# Antibody Fv variants against a thiamine pyrophosphate enzyme domain

The target is the C-terminal thiamine pyrophosphate (TPP) binding domain of an enzyme from Actinomycetes. The site consists mainly of a helix, the strand before it and the loop after it.

Target sequence: MGGRQVTSKRQAIAAILDAAGSTPVICTTGYTSRIAQSLGHRPHNLYMTGSMGLAAAIGAGIASATGRPAIVVDGDGSVLMNTSVLCTVGSMPDLPLTHIVLDDGQYASTGGQPTYSERHDLAGIASAAGYRYVMSTSEPAELTATVARRTAGEAGPLFVHCRLSTSVEDPGPRIAEALHEHAARFRRAVLGQPAAG

Starting Fv: VH: EVQLVQSGAEVKKPGSSVKVSCKASGYTYSNAFIHWVRQAPGQGLEWIGEILSYGTFIKYNQKFKDRATLTVDKSTSTAYMELSSLRSEDTAVYYCAREELDPGGGPRQVWGQGTLVTVSS VL: DIQMTQSPSSVSASVGDRVTITCKASQSINNALAWYQQKPGKSPKLLIYKASNLQSGVPSRFSDSGSGTDFTLTISSLQPEDFATYFCQQYYGSDWTFGGGTKVEIK

Predicted starting complex, target first:
Amino acid sequence: MGGRQVTSKRQAIAAILDAAGSTPVICTTGYTSRIAQSLGHRPHNLYMTGSMGLAAAIGAGIASATGRPAIVVDGDGSVLMNTSVLCTVGSMPDLPLTHIVLDDGQYASTGGQPTYSERHDLAGIASAAGYRYVMSTSEPAELTATVARRTAGEAGPLFVHCRLSTSVEDPGPRIAEALHEHAARFRRAVLGQPAAG
Amino acid sequence: EVQLVQSGAEVKKPGSSVKVSCKASGYTYSNAFIHWVRQAPGQGLEWIGEILSYGTFIKYNQKFKDRATLTVDKSTSTAYMELSSLRSEDTAVYYCAREELDPGGGPRQVWGQGTLVTVSS
Amino acid sequence: DIQMTQSPSSVSASVGDRVTITCKASQSINNALAWYQQKPGKSPKLLIYKASNLQSGVPSRFSDSGSGTDFTLTISSLQPEDFATYFCQQYYGSDWTFGGGTKVEIK
């Protein structure tokens, strides 16, 4: 008995991007970035193309440097590989960072090996690390409402644990943009004036 | 068109609790925040807290965190605010407000009519 | 906790007058500022959000200027339906906080 997860990774990312407007979205490497890119053009998207675990640090840096909202779309495996980033974010009580962890319990880009995320309370770890707000959801509508609120300027780091179905999805093409072009495009979008709300 | 109808006025003794209801009509219960705000007679507005309409996220004003409880019943589209250990200074009109934020757009707010809670010995 | 200091506490004005109301935050709230109108016996009504965005259906005689800590609500030409109490409110911090209100009265 209990709820079946009905949210796919694609549905979750679509819900986030639908509400983000011009707010920077930093996507963790792998299927998350590929799906985000395939869902449509946003110059304010940064697609990580390297080792897991860096998206939250980049997002924190952007939010800290600009004083404006930033959104991180992360995976449960990525967080578990670098949980120290949670302490870094949690030490900044006014940081306007929304840290969304899409949790399907596996490393899809490496063939679906389990992450064992069902054995860890990721939101509880974020709370203990000092995140001002934590929540859990499996509903795209809650992601959209939450992101819309966060882009309106609410301060303080929010951790969102988003439970997904374990269905395999086609992530779309690999990120093809050259790294220097990618970084330049993103920098222009984020630092161009004025940022929309 | 969304409307919020709150429960009727209440008279309470100090030390007791009150539970105010806020029933929504005219929409399916979805992606909105329900806020609770009170106003003592002749005074300004004081925010008590908010709850996401599915009940998965609740935020309290620190002043009320130990005494206020926000809940929702999705099946009846009804939000509740319970305030315990009542004191005379809790005498106020208690409002609920539903806030829906459109993707890329501004807020849409609907307010209930208010519920007078009087705490007297 | 972010304190919102609103002034004046009341103003007497005539129809057609320009009315200004100021609101000062105890720390920067960027543009996370809203203005509400409340008539006696009624619920508050949102007028302005994000410091400068007029809510749908609100007349263009209402406007806001400012950012950071200092905000001003202006009613450019006061109408009979504008006699009410006005509150500023911040939603930057973990708690919403409201200014003390400004009552706009008929002179």
């Amino acid at each position: 008995m209990g709820g079946r997860q009905v949210t796919s990774k694609r549905q979750a990312i679509a819900a986030i991007l639908d509400a983000a407007g011009s707010t920077p979205v930093i996507c963790t490497t792998g299927y998350t970035s590929r799906i985000a890119q395939s869902l449509g053009h946003r110059p304010h998207n940064l697609y990580m193309t390297g080792s897991m675990g860096l998206a939250a640090a980049i997002g924190a840096g952007i939010a800290s440097a600009t004083g404006r909202p930033a959104i991180v779309v992360d995976g449960d495996g990525s967080v578990l590989m670098n949980t120290s980033v949670l302490c870094t974010v949690g030490s900044m009580p006014d940081l306007p960072l929304t840290h969304i962890v899409l949790d399907d319990g596996q490393y899809a880009s490496t063939g679906g090996q389990p992450t064992y995320s069902e054995r860890h309370d990721l939101a509880g770890i974020a709370s203990a690390a000092g995140y001002r707000y934590v929540m859990s959801t499996s509903e795209p509508a809650e992601l959209t409402a939450t992101v819309a609120r966060r882009t309106a300027g609410e301060a303080g780091p929010l951790f969102v644990h988003c439970r997904l179905s374990t269905s395999v999805e086609d992530p779309g093409p690999r990120i093809a943009e050259a790294l220097h072009e990618h970084a330049a495009r993103f920098r222009r979008a984020v630092l161009g004036q004025p940022a929309a709300g | 068109e969304v409307q919020l109808v709150q429960s009727g006025a209440e008279v309470k003794k100090p030390g007791s609790s009150v539970k105010v209801s806020c029933k929504a009509s005219g929409y399916t219960y979805s992606n909105a925040f329900i806020h609770w705000v009170r106003q003592a007679p002749g005074q300004g507005l004081e925010w008590i807290g908010e709850i996401l309409s599915y009940g998965t996220f609740i935020k309290y004003n620190q002043k009320f965190k130990d005494r206020a409880t926000l809940t929702v019943d999705k099946s009846t589209s009804t939000a509740y605010m319970e305030l315990s250990s009542l004191r005379s200074e809790d005498t106020a009109v208690y409002y609920c407000a539903r806030e829906e934020l459109d993707p890329g757009g501004g807020p849409r707010q609907v307010w209930g009519q208010g519920t007078l809670v009087t705490v007297s010995s | 906790d972010i304190q919102m200091t609103q002034s004046p506490s009341s103003v007497s004005a005539s129809v057609g007058d320009r009315v200004t109301i100021t609101c000062k935050a105890s720390q920067s709230i960027n543009n996370a500022l809203a203005w509400y109108q409340q008539k006696p016996g009624k619920s508050p009504k949102l007028l302005i959000y994000k410091a400068s965005n007029l809510q749908s259906g609100v007349p263009s005689r209402f406007s806001d200027s400012g950012s950071g800590t200092d905000f001003t609500l202006t009613i450019s030409s006061l109408q009979p339906e504008d006699f009410a109490t006005y509150f500023c409110q911040q939603y930057y911090g973990s708690d919403w906080t409201f200014g003390g209100g400004t009552k706009v009265e008929i002179k």

Numbering is sequential along each chain. Antibody residues are marked heavy or light, and unmarked residues belong to the target. All structures and outcomes are computed predictions, plausible but not verified by experiment.

Each variant is built on and compared with the template, the best design so far. Its replacements carry forward only where stated.

## Light Y91T + light Y92H

Two adjacent CDR-L3 tyrosines change. Light Y91 grazes A152 and E154, while light Y92 rests on A155 and shares a backbone-to-backbone hydrogen bond with it. Predicted affinity decreases sharply. No reliable pose emerges, but the smaller side chains may cover this target loop less well.

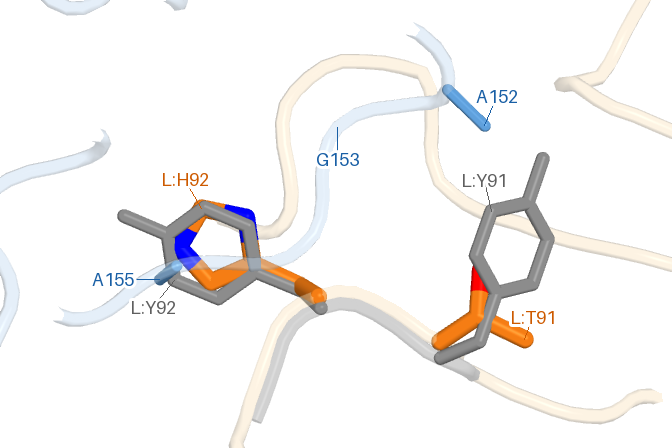
Light Y91T + light Y92H overlaid on the template pose near A152, G153 and A155, with old side chains gray, new ones orange and target residues blue. Here and below, any dashes link polar atoms that lie close in one sampled model; a bond that most other predictions lack is treated as absent in the text.

## Heavy Y54W + light Y92N

Heavy Y54, in CDR-H2, lies against E139 and E142, and light Y92 against A155. The variant underperforms badly in silico. Its placement is uncertain, so either the bulkier indole or the loss of the light-chain ring could be responsible.

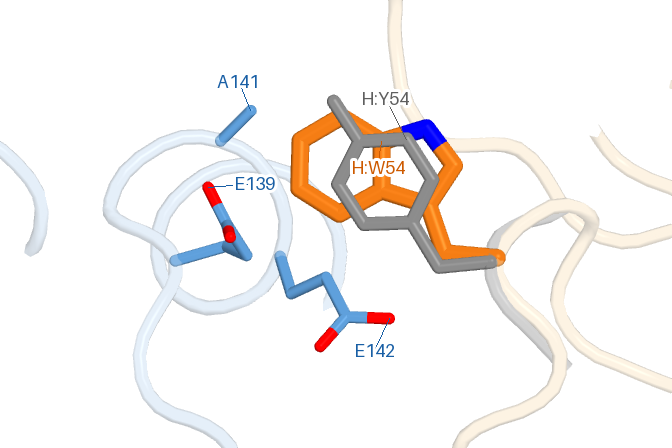
Heavy Y54W on the template pose, beside E139, A141 and E142.

## Heavy N31K + heavy F57Y

Heavy N31 in CDR-H1 touches A141, and heavy F57 in CDR-H2 covers the strand residues Y133 and M135. A large decrease in predicted affinity follows. The new contacts are unresolved. Lysine may be too long here, or the added hydroxyl may suit the hydrophobic patch poorly.

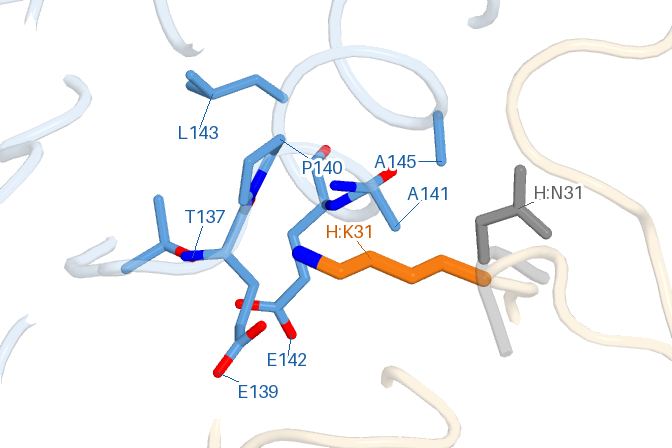
Heavy N31K on the template pose, near E139, A141 and E142.

## Heavy P103Q + light Y92I

Heavy P103 in CDR-H3 meets A19, while light Y92 holds A155. In silico, the pair falls far short of the template. The model cannot place it reliably, although removing proline plausibly loosens CDR-H3.

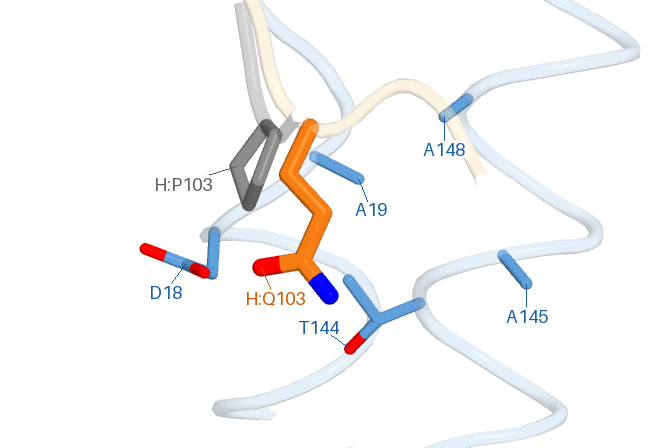
Heavy P103Q on the template pose, near D18, A19 and T144.

## Heavy P103K + light Y91F

Lysine replaces the proline touching A19, and light Y91, at the fringe of A152 and E154, loses its hydroxyl. Predicted affinity drops steeply. With no dependable pose, a cost in loop rigidity cannot be separated from a need for the hydroxyl.

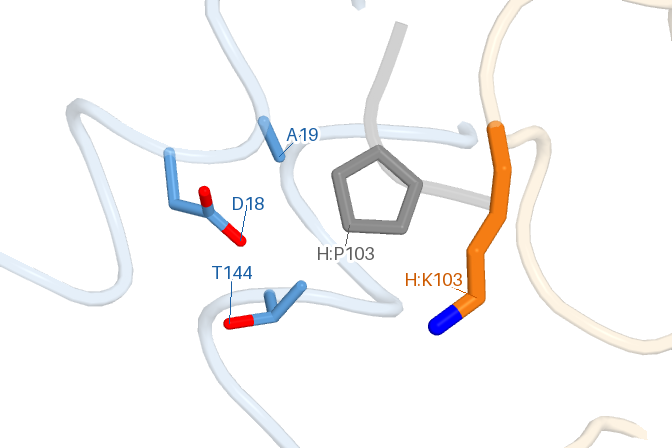
Heavy P103K on the template pose, with D18, A19 and T144.

## Heavy N31Y + heavy L101T

Both positions face the helix: heavy N31 at A141, and heavy L101, in CDR-H3, at A148 and R149. This variant strongly underperforms in silico and has no well-defined pose. Tyrosine may crowd the start of the helix, while threonine offers less packing surface than leucine.

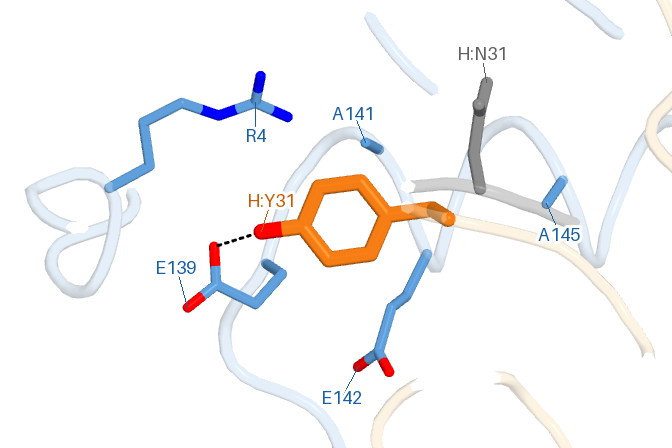
Heavy N31Y with E139, A141, E142 and A145.

## Heavy E50Y + heavy P103A

Heavy E50 in CDR-H2 forms a salt bridge with R149 but also sits near the like-charged E154. Heavy P103 contacts A19. Predicted affinity decreases greatly, and the complex is poorly determined. Losing the salt bridge may outweigh any relief from repulsion, though the proline is also gone.

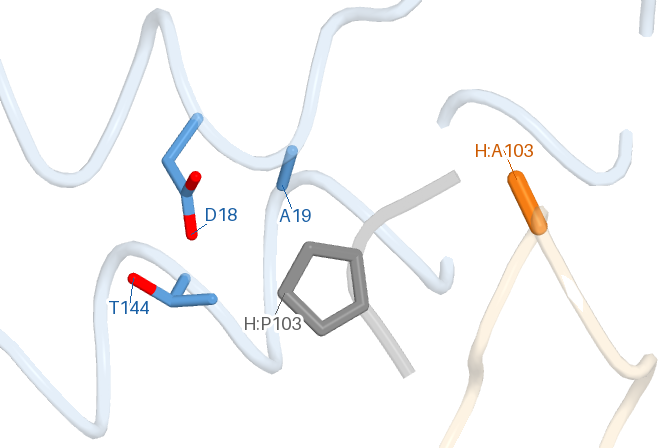
Heavy P103A on the template pose, next to D18, A19 and T144.

## Heavy E50N + light N30V

A neutral amide replaces the acid paired with R149, and valine replaces light N30, a CDR-L1 residue that only brushes G67. The result is far weaker predicted binding. No pose is trustworthy, but the missing charge seems a likelier cause than the peripheral replacement.

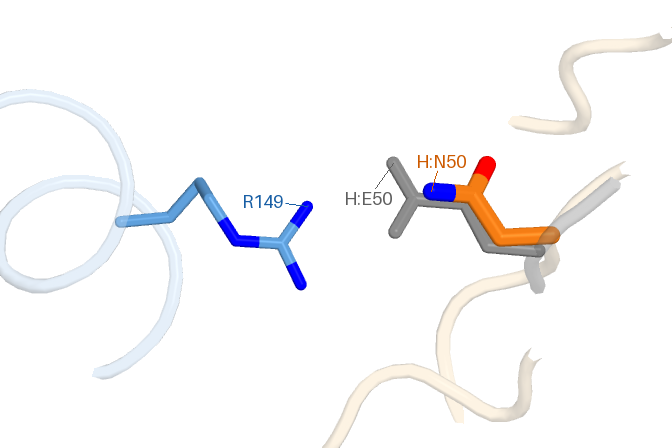
Heavy E50N on the template pose, facing R149.

## Heavy Y54H + heavy K59L

Heavy Y54 contacts E139 and E142. Heavy K59, also in CDR-H2, lies along Y133 and forms a salt bridge with E154, close to the like-charged R149. The combination underperforms by a wide margin in silico. Its geometry is uncertain, but leucine cannot pair with E154, which may contribute.

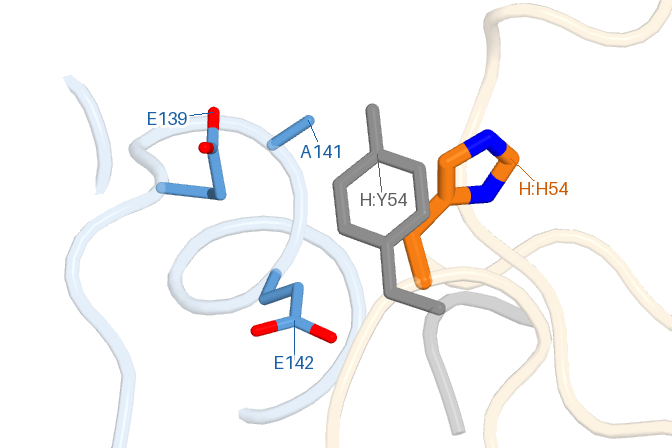
Heavy Y54H on the template pose, with E139, A141 and E142.

## Heavy Y54W + heavy E99D

The ring over E139 and E142 grows, and heavy E99, a CDR-H3 salt-bridge partner of R149, shortens by one methylene. Predicted affinity is much lower. The model settles on no clear pose. Aspartate may fall short of R149, or tryptophan may fit poorly.

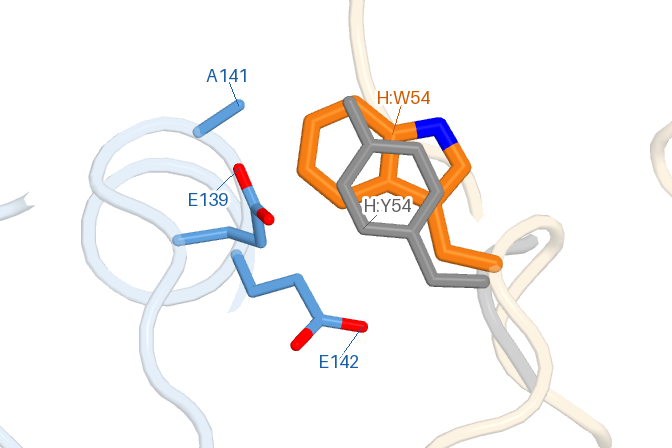
Heavy Y54W overlaid on the template pose, near E139, A141 and E142.

## Heavy F33D + heavy E50W

Heavy F33 in CDR-H1 presses against A145 and R149, and heavy E50 pairs with that arginine. Exchanging their aromatic and acidic roles decreases predicted affinity severely. New contacts cannot be assigned, but the result suggests that ring and charge are not interchangeable around R149.

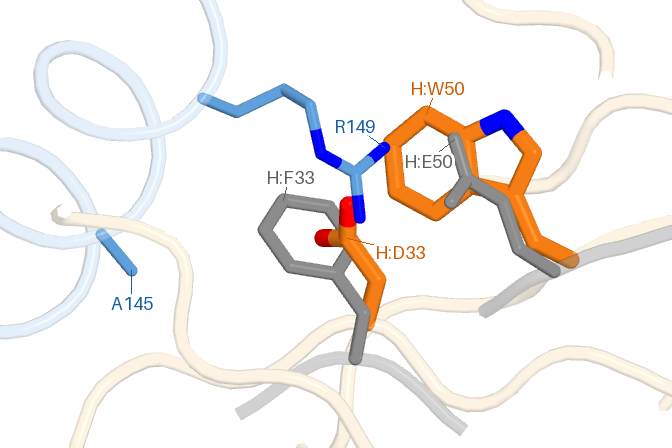
Heavy F33D + heavy E50W on the template pose, around A145 and R149.

## Heavy Y54K + heavy D102M

Heavy Y54 rests on E139 and E142, whereas heavy D102 in CDR-H3 has no persistent target contact. The variant greatly underperforms in silico, without a credible pose. A positive charge near the glutamates may not compensate for the ring, or the aspartate may support its own loop.

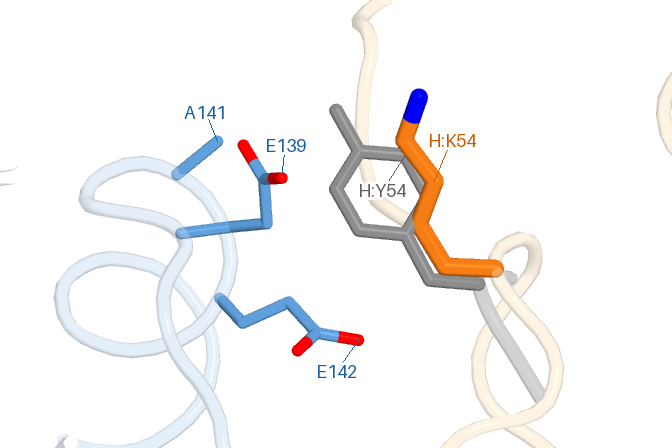
Heavy Y54K on the template pose, beside E139, A141 and E142.

## Heavy F33W + light K50T

Heavy F33 contacts A145 and R149, and light K50 in CDR-L2 touches A152. Predicted affinity decreases substantially. The pose is unreliable, leaving crowding by tryptophan and lost reach toward A152 as possible causes.

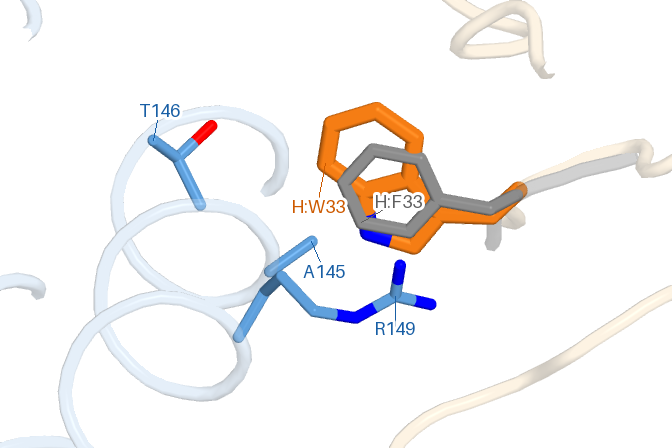
Heavy F33W with A145, T146 and R149.

## Heavy N31S + heavy L101Y

The side chain against A141 shrinks, and the one against A148 and R149 becomes aromatic. Predicted affinity increases greatly, and this variant becomes the template.

Heavy S31 touches E142 as well as A141, and heavy Y101 retains the contacts with A148 and R149. Elsewhere, light Y91 gains a hydrogen bond to the A152 backbone. A small residue at one end of the helix and a broad ring toward the other may seat the Fv more snugly. This fits the poor result of heavy N31Y + heavy L101T, which has the opposite size pattern, but neither replacement is tested alone.

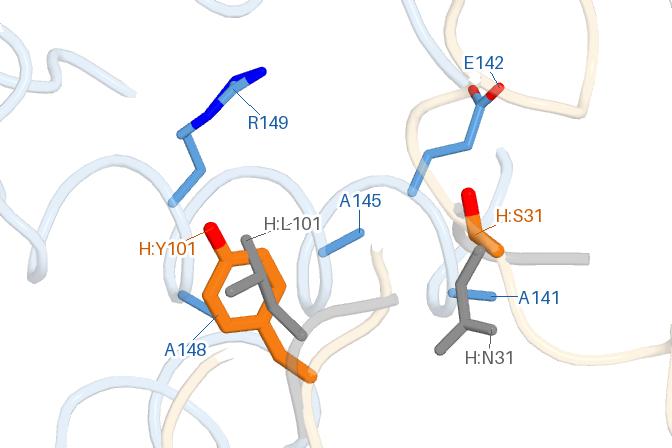
Heavy N31S + heavy L101Y along A141, E142, A145, A148 and R149.

## Light A32S + light Y92I

Light A32 in CDR-L1 makes marginal contact with G153, and light Y92 supplies packing and a backbone hydrogen bond at A155. The variant underperforms the new template heavily in silico.

Light S32 has no lasting contact, and light I92 still touches A155 but lacks the hydrogen bond. Light K50 loses its bond to the T151 backbone, and light Y91 loses both its bond and its packing at A152. The heavy chain gains a bond from heavy T56 to the S136 backbone, along with contacts from heavy Y101 to A152 and heavy P103 to A19. These gains apparently cannot offset the looser grip on the loop. Beta-branched isoleucine may shift the CDR-L3 backbone, although the serine could also contribute.

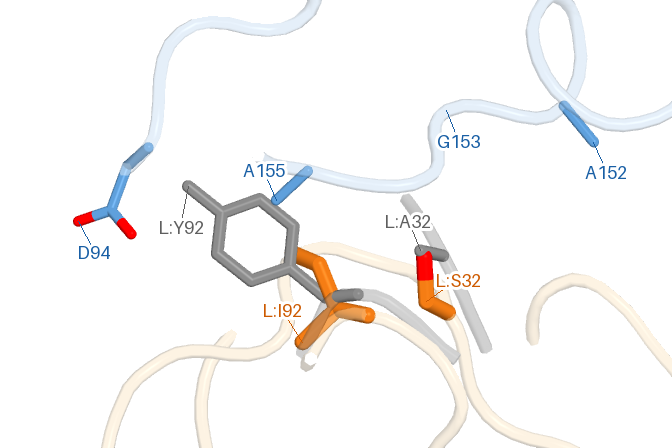
Light A32S + light Y92I near D94, A152, G153 and A155.

## Heavy S31A + heavy T56S

Heavy S31 sits against A141 and E142, while heavy T56 in CDR-H2 both touches and hydrogen-bonds to E142. Trimmed at both positions, the variant outperforms the template in silico and takes its place.

Heavy A31 keeps the same contacts, suggesting that a hydroxyl is unnecessary there. Heavy S56 gives up packing against E142, keeps that hydrogen bond and adds one to the S136 backbone. Light W96 also comes into contact with R149. Removing the threonine methyl may let the hydroxyl approach the strand more easily, but the gain belongs to the pair.

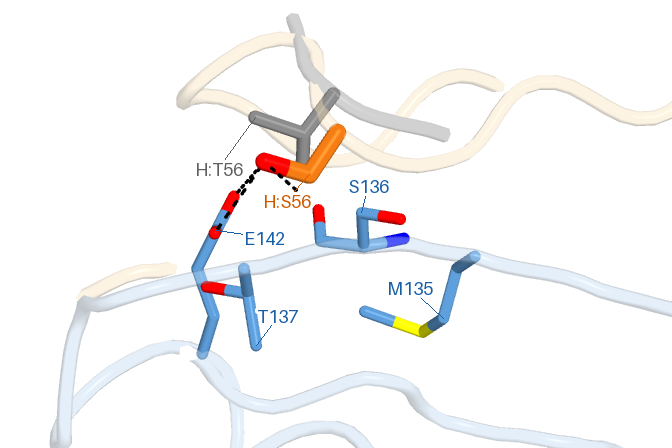
Heavy T56S among M135, S136, T137 and E142.

## Heavy A31D + light W96Y

Heavy A31 contacts A141 and E142, and light W96 in CDR-L3 lies against R149. Predicted affinity decreases sharply, so the template stays.

Heavy D31 keeps the packing and bonds to the E142 backbone, but brings its negative charge close to that glutamate. Light Y96 hydrogen-bonds to R149 and E154 in place of the tryptophan packing, and heavy S56 loses its bond to S136. Charge repulsion, lost packing and the cost of desolvating polar groups probably outweigh the new hydrogen bonds.

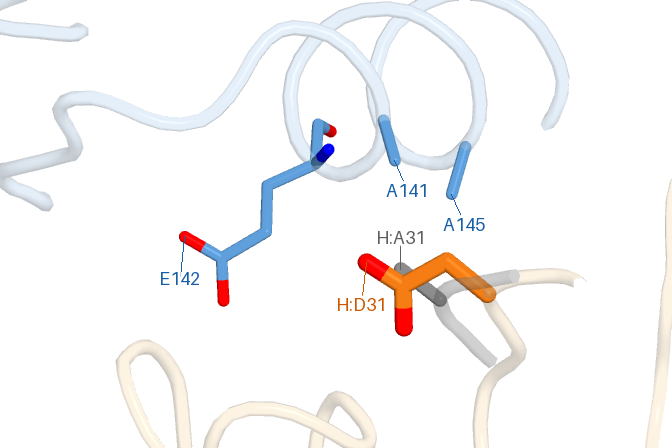
Heavy A31D beside A141, E142 and A145.

## Heavy N31A + heavy T56S + heavy L101Y

The best design of the series carries these three replacements and far outperforms the starting Fv in silico.

Final Fv: VH: EVQLVQSGAEVKKPGSSVKVSCKASGYTYSAAFIHWVRQAPGQGLEWIGEILSYGSFIKYNQKFKDRATLTVDKSTSTAYMELSSLRSEDTAVYYCAREEYDPGGGPRQVWGQGTLVTVSS VL: DIQMTQSPSSVSASVGDRVTITCKASQSINNALAWYQQKPGKSPKLLIYKASNLQSGVPSRFSDSGSGTDFTLTISSLQPEDFATYFCQQYYGSDWTFGGGTKVEIK

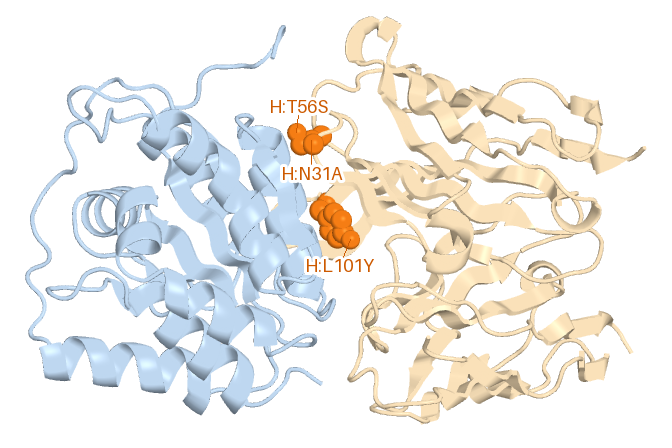
The whole final complex, with the target pale blue, the binder pale orange and side chains that differ from the start as orange spheres.

## What the predictions favor

The modelled interface centers on R149, which pairs with acidic heavy E50 and is flanked by aromatic heavy F33, heavy Y101 and light W96. Near A141 and E142, the predictions favor a small, uncharged residue at heavy 31, a compact hydroxyl at heavy 56, and packing from heavy L52 and heavy Y54. On the strand, heavy F57 covers Y133 and M135, while heavy K59 supplies a positive partner for E154. Light K50, light Y91 and light Y92 hold the helix end and following loop through hydrogen bonds to the target backbone.

The predictions disfavor bulk or charge at heavy 31, removing or shortening the acids near R149, and replacing heavy F33, heavy Y54, heavy P103 or the two CDR-L3 tyrosines. Because every variant changes two residues, these preferences are inferred from combinations. Overall, the predictions favor close fit along the helix and intact backbone hydrogen bonds over extra polar contacts that bring like charges together.